# Fitting a nanobody to the helices and loops of an Smr domain

The site on this Smr domain-containing protein from Russulaceae mixes hydrophobic side chains with acidic and basic ones, across helices and adjoining loops. A nanobody has to cover the nonpolar surface while leaving each nearby charge either solvated or paired. All structures and binding outcomes here are computed predictions, and none comes from an assay.

Target: MHVCLAHNLQIEERTIDVHRLKTREAIRKAEIAIRDALAAGDTRLRVICGSGNHSLGKIPSLKLALVAAMEQHRIETEVDPYNPGVLNIKLPIS

Starting nanobody: QVQLVESGGGLVQVGGSLRLSCVVSGSVKGMPIMGWYRQAPGKRREMVADIFGDGNIYYAGSVKGRFTISRDNAKKTSYLQMNNVKPEDTGVYYCRLFNNKIYWGQGTQVTVSS

Co-folded model of the target and the binder:
């Protein structure tokens, strides 16, 4: 299932937005999206988490928490090269 | 070489209970995502339950409150406790493990008889 058909004009990758959520809620929403992506055979998931990582050392960023959670599951992530507020999650081809 | 072996499938009466097991052999690092999927004849394979490395558990709506996923890390085993089974629970149940690759078991048949 392609979950990003909301725009009617183009098909995009599975995307969730967690940038205003507390860390625990963001991780749960990401896990649900990962579960759904794995079930659908999708290989990519975009997570809009915000770019607060530029404030390292003052307030734990949501992005860092998400990366750590993904590493626990050995899930590969990459900060979007064009949008530092987006974390791209890469899932294996089944 | 990671392998998954399901067991515990069989015939169960409507309203009864059955416990499925999935034993992981081979080397698995970290805290994998473990899950159960099922496929009825003529239908797509569907998620039943997943348990994540942090302990969070997610169920399909159709089984929530009736099925329970758990795992025993020392035995490298995942369990699916199926209670109050219904005819629509009939199908082949597959264990899945994700750690950096996706691994599937061969499946175990569950048949709910009226």
């Amino acid at each position: 299932m392609h979950v990003c058909l909301a725009h009617n004009l183009q098909i995009e990758e599975r995307t969730i937005d967690v940038h205003r959520l507390k860390t625990r809620e963001a991780i749960r929403k990401a896990e649900i999206a990962i579960r759904d992506a794995l079930a659908a055979g999708d290989t990519r998931l975009r997570v809009i988490c915000g770019s607060g990582n530029h404030s390292l050392g003052k307030i734990p960023s949501l992005k860092l928490a998400l990366v750590a959670a993904m590493e626990q599951h050995r899930i590969e992530t990459e900060v979007d090269p064009y949008n530092p507020g987006v974390l791209n999650i890469k899932l294996p081809i089944s | 070489q990671v392998q998954l072996v399901e067991s515990g499938g069989g015939l169960v009466q409507v309203g009864g209970s059955l416990r499925l097991s999935c034993v992981v052999s081979g080397s698995v690092k970290g805290m994998p995502i473990m899950g159960w999927y099922r496929q009825a004849p003529g239908k797509r394979r569907e998620m039943v339950a997943d348990i994540f490395g942090d302990g969070n558990i997610y169920y399909a709506g159709s089984v929530k409150g009736r099925f329970t996923i758990s795992r025993d890390n020392a035995k490298k085993t995942s369990y699916l406790q199926m209670n109050n089974v219904k005819p629509e629970d009939t199908g082949v149940y597959y264990c899945r493990l994700f750690n950096n690759k996706i691994y599937w078991g061969q499946g175990t048949q569950v048949t709910v008889s009226s």

Numbering is sequential along each chain and follows no antibody scheme. Each variant is made from the baseline, the best design up to that point.

## The aromatic contacts of CDR2 and CDR3

The first variant combines F52→I in CDR2 with F98→I in CDR3 and is predicted to bind far worse. In the starting design, F52 lies against target E31, I34 and H73, while F98 covers target I75 and P92. The variant cannot be placed reliably, and either substitution could be responsible.

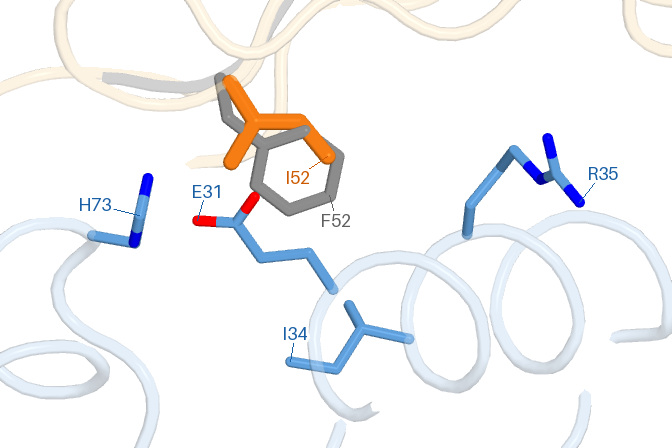
F52→I laid onto the baseline pose near target E31, I34 and H73, with the old side chain gray, the new one orange and target residues blue. Each close-up shows one of several predicted models, with close polar atoms joined by dashes; the text goes by what most predictions agree on, which may be fewer bonds.

Pairing F52→R with Y58→H, both in CDR2, is predicted to be strongly deleterious. Binder Y58 hydrogen-bonds to target E31 and rests against E31, I32 and R35. Histidine offers less surface, and arginine brings charge to a partly hydrophobic patch, but without a dependable model these remain possible causes only.

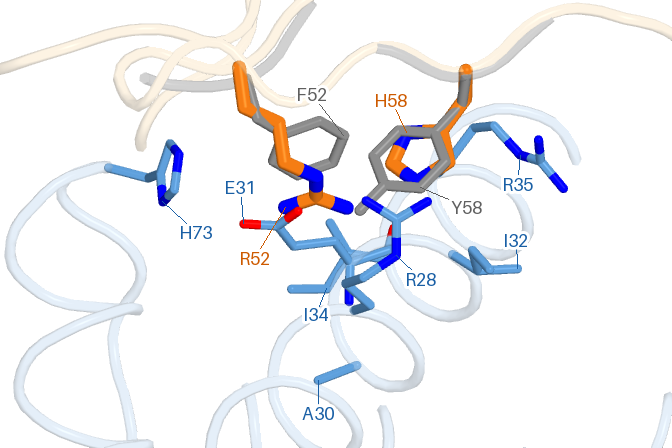
F52→R and Y58→H laid onto the baseline pose near target E31, I32, R35 and H73.

F98→V alone underperforms badly in silico. No credible binding mode emerges, and I infer that a short, β-branched side chain cannot replace the ring against target I75 and P92.

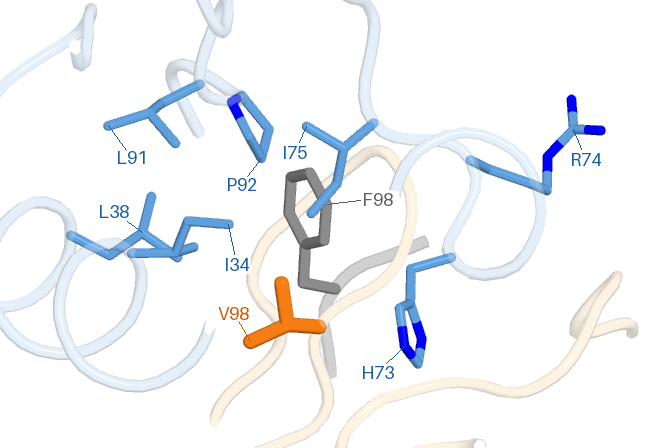
F98→V among target L38, I75 and P92.

## Polar positions and their neighbours

D54→S in CDR2 is predicted to strengthen binding and becomes the baseline. The aspartate sits close to target E31, putting like charges together, whereas serine hydrogen-bonds to that glutamate. Trading repulsion for a hydrogen bond is the likely benefit, although binder F98 also gains contact with target L91.

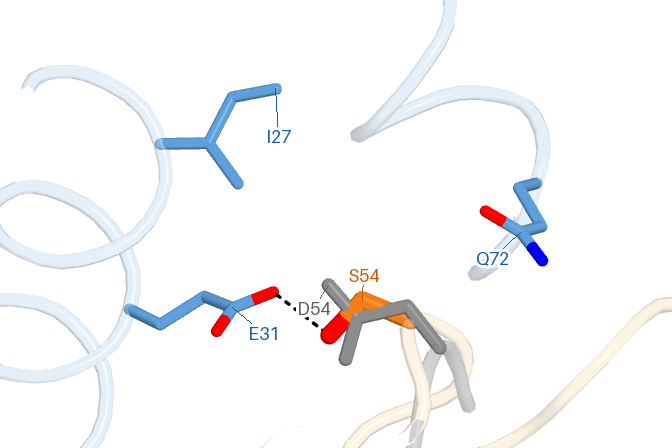
D54→S beside target I27, E31 and Q72.

K101→R in CDR3 is predicted to be neutral, so lysine stays. Both side chains only graze target P92, and the charge is unchanged.

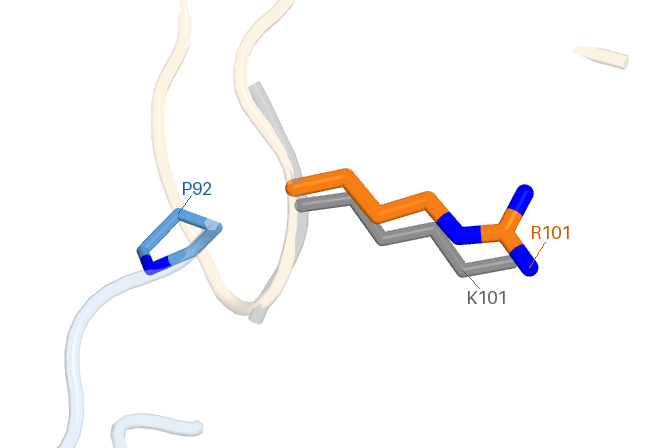
K101→R beside target P92.

The variant carrying F52→R and, in CDR3, N99→Y is predicted to bind much more weakly. In this baseline, N99 only skims target H73, R74 and I75. The variant's placement is uncertain; I suspect the loss of the more engaged F52, but the tyrosine's effect is not isolated.

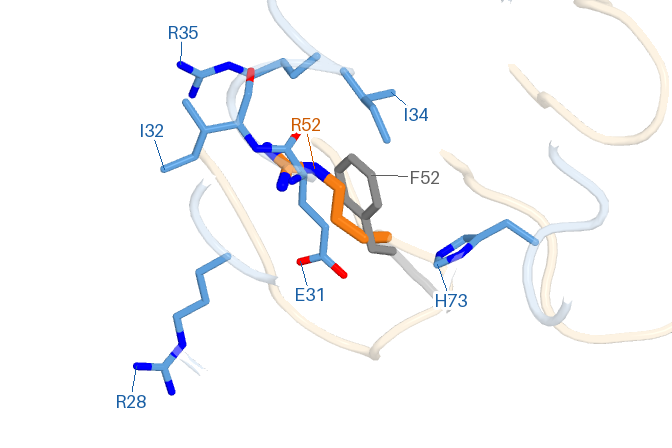
F52→R laid onto the baseline pose near target E31, I34, R35 and H73.

Y58→D leaves predicted binding about the same and is not kept. Aspartate gives up the tyrosine's contacts with target E31 and I32 for salt bridges to R28 and R35. Binder D50 also pairs with R35, and the backbone of binder I57 bonds to R28. Meanwhile, binder M47, F52 and F98 lose contact with target R35, H73 and L91, respectively. The polar gains and the lost packing appear to cancel.

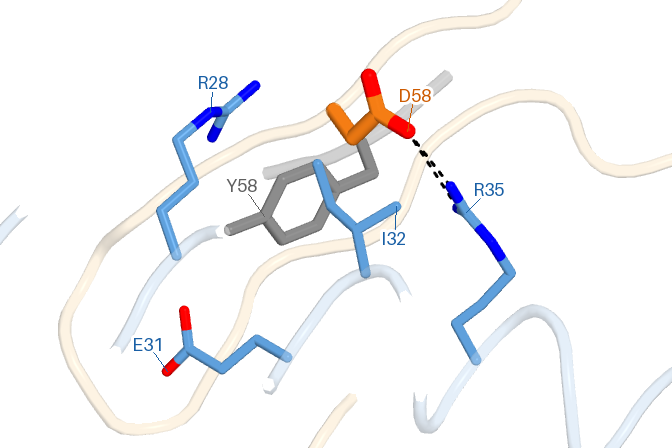
Y58→D among target R28, E31, I32 and R35.

## The surface around target H73

On its own, F52→T is predicted to weaken binding sharply, and the complex no longer models convincingly. Threonine is small and polar, and probably cannot span target E31, I34 and H73 as the phenyl ring does.

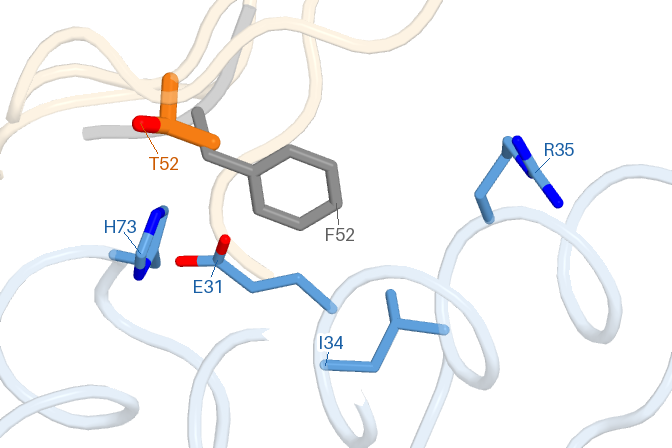
F52→T laid onto the baseline pose near target E31, I34 and H73.

I33→V in CDR1 outperforms the baseline by a wide margin in silico and is carried forward. Isoleucine sits against target H73, while valine, one carbon smaller, only brushes it. Binder F98 exchanges its contact with target L91 for one with I34. Trimming this position may let the surfaces settle together better, though the contacts alone do not explain so large a gain.

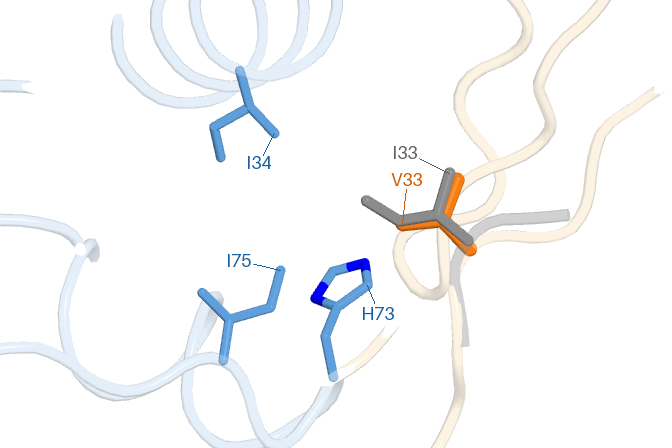
I33→V near target I34, H73 and I75.

F52→Y is predicted to bind far worse. The ring still meets target E31 and H73, and its hydroxyl adds a hydrogen bond to the E31 backbone. However, the backbone of binder G53 loses its bond to target Q72. Accommodating the hydroxyl may displace CDR2, at a cost that the new bond does not repay.

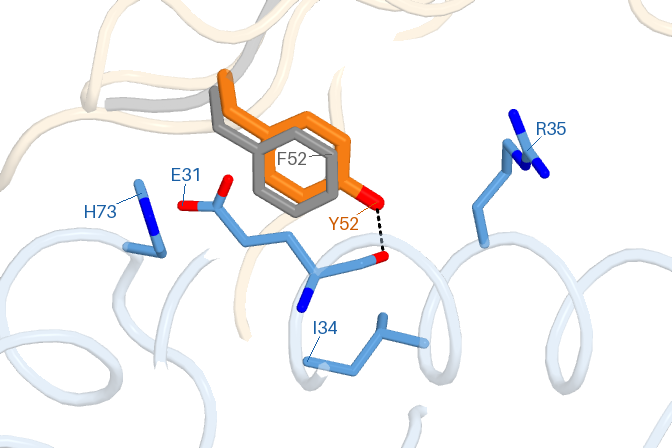
F52→Y among target E31, I34, R35 and H73.

## The target loops at R74 and P92

Reversing a CDR1 charge with K29→D makes no appreciable difference in silico, and the baseline stands. Aspartate keeps the contact with target R74 and adds a salt bridge to it. A main-chain hydrogen bond between binder N100 and R74 disappears, perhaps offsetting the gain.

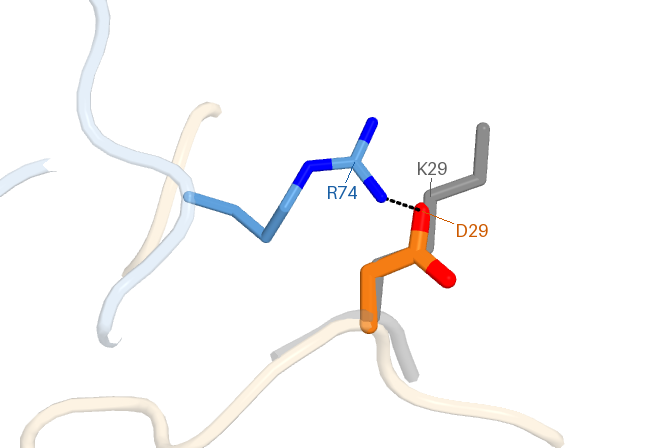
K29→D beside target R74.

K29→D together with F98→L is predicted to be beneficial, and both enter the baseline. Here D29 touches target R74 without a salt bridge. F98 contacts target I34, L38, I75 and P92, of which leucine retains only L38 and P92. Since K29→D alone is neutral, leucine probably supplies the gain, by itself or in concert with D29. The reduced contact does not explain this. Leucine branches farther from the backbone than valine or isoleucine, so it may keep enough reach while fitting more easily than a ring.

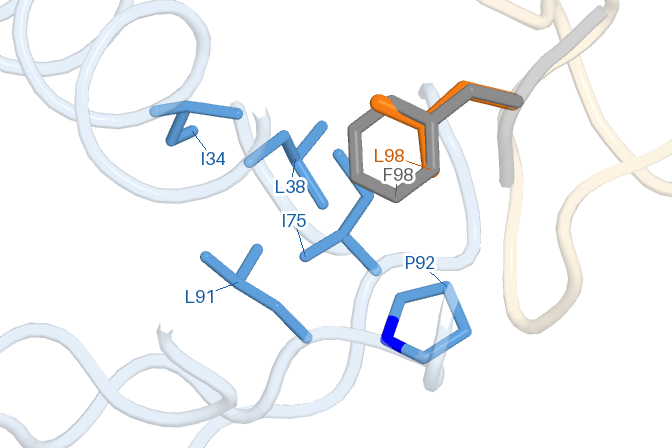
F98→L among target I34, L38, I75 and P92.

## The helical face around target E31

On this baseline, Y58→D is predicted to bind worse, so tyrosine stays. Aspartate again trades target E31 and I32 for salt bridges to R28 and R35, and binder D50 and I57 make the same additional bonds. Binder M31 gains contact with target Q72, while F52 again loses target H73. Similar contacts accompanied a neutral result earlier, so the cost seems to depend on the surrounding residues, perhaps because the H73 contact matters more with valine at binder position 33.

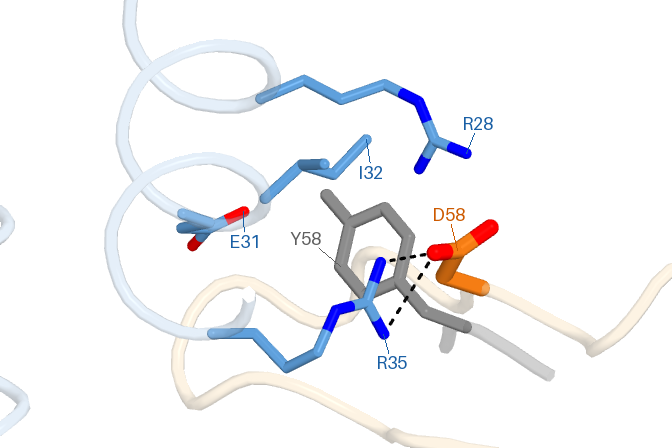
Y58→D with target R28, E31, I32 and R35.

Combining F52→M with Y58→S is predicted to be highly deleterious. This removes both rings lying against target E31, which also reach H73 and I32, respectively. With no trustworthy model of the complex, I cannot divide the loss between them.

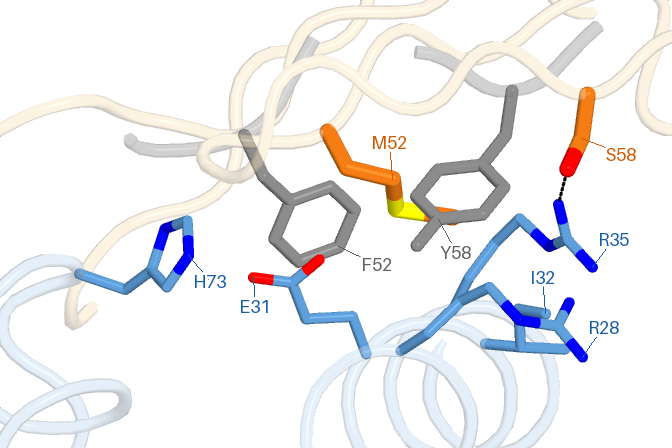
F52→M and Y58→S near target E31, I32 and H73.

## CDR1 and CDR2 along target Q72 to R74

M31→L in CDR1 is predicted to bind about as well as the baseline and is not adopted. The hydrogen bond to target Q72 joins the two backbones and survives the change of side chain. Leucine adds some packing against Q72, with no evident benefit.

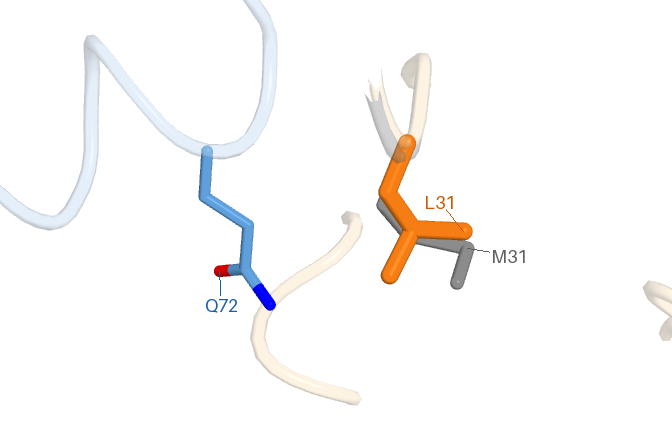
M31→L beside target Q72.

Next door, G30→S underperforms in silico. Glycine makes only glancing contact with target Q72 and R74, whereas serine hydrogen-bonds to R74. Binder P32 gains contact with target H73 and R74, and F52 with target I34. In exchange, binder D29 leaves R74, and the backbones of binder M31 and G53 lose their bonds to Q72 and H73, respectively. Glycine may permit a loop conformation that keeps those backbone bonds aligned.

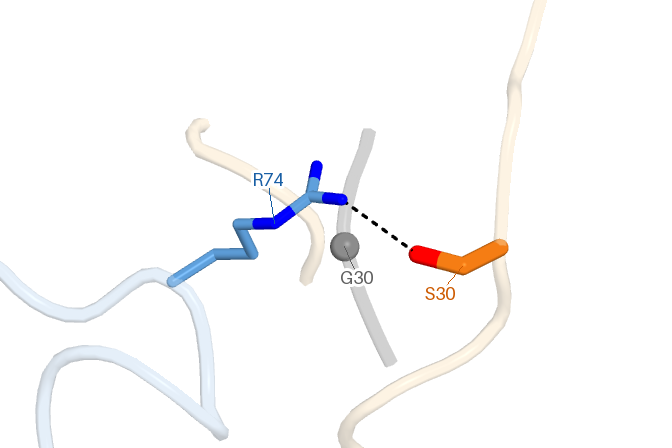
G30→S beside target R74, with the old binder laid onto the new pose.

F52→A is predicted to weaken binding severely and yields no reliable placement. A methyl group presumably leaves empty the space that the ring fills between target E31 and H73.

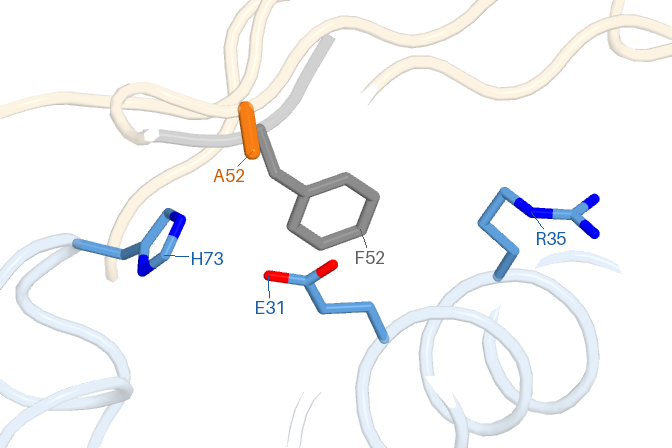
F52→A laid onto the baseline pose near target E31, R35 and H73.

## The interface as a whole

The best design carries K29→D, I33→V, D54→S and F98→L. It is predicted to bind far more tightly than the starting nanobody, and its interface is modelled with confidence.

Final nanobody: QVQLVESGGGLVQVGGSLRLSCVVSGSVDGMPVMGWYRQAPGKRREMVADIFGSGNIYYAGSVKGRFTISRDNAKKTSYLQMNNVKPEDTGVYYCRLLNNKIYWGQGTQVTVSS

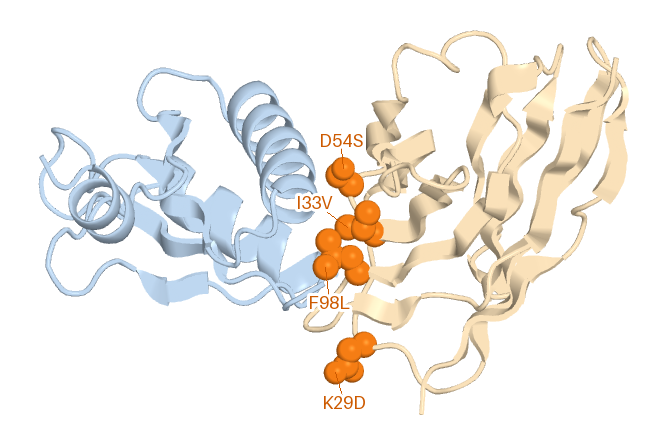
The final complex, with the target pale blue, the binder pale orange and the side chains that differ from the start as orange spheres.

The predictions favor a CDR2 built around phenylalanine at 52, lying against target E31 and H73. Every variant that replaces it fares far worse, even with tyrosine. Target E31 is best surrounded by neutral hydrogen-bond donors, here binder S54, N56 and Y58, with the tyrosine also covering target I32.

Elsewhere they favor moderately sized hydrophobic residues: valine at 33 beside target H73, and leucine at 98 against target L38 and P92. Binder M47 and I102 add packing but are not varied. Backbone bonds from binder M31, G53 and N100 hold the target's Q72 to R74 stretch, and glycine is preferred to serine at binder position 30. Positions 29, 31 and 101 tolerate the substitutions tried.

The predictions argue against an acid at 54, valine at 98, and new salt bridges or hydrogen bonds that come at the expense of existing packing or backbone bonds.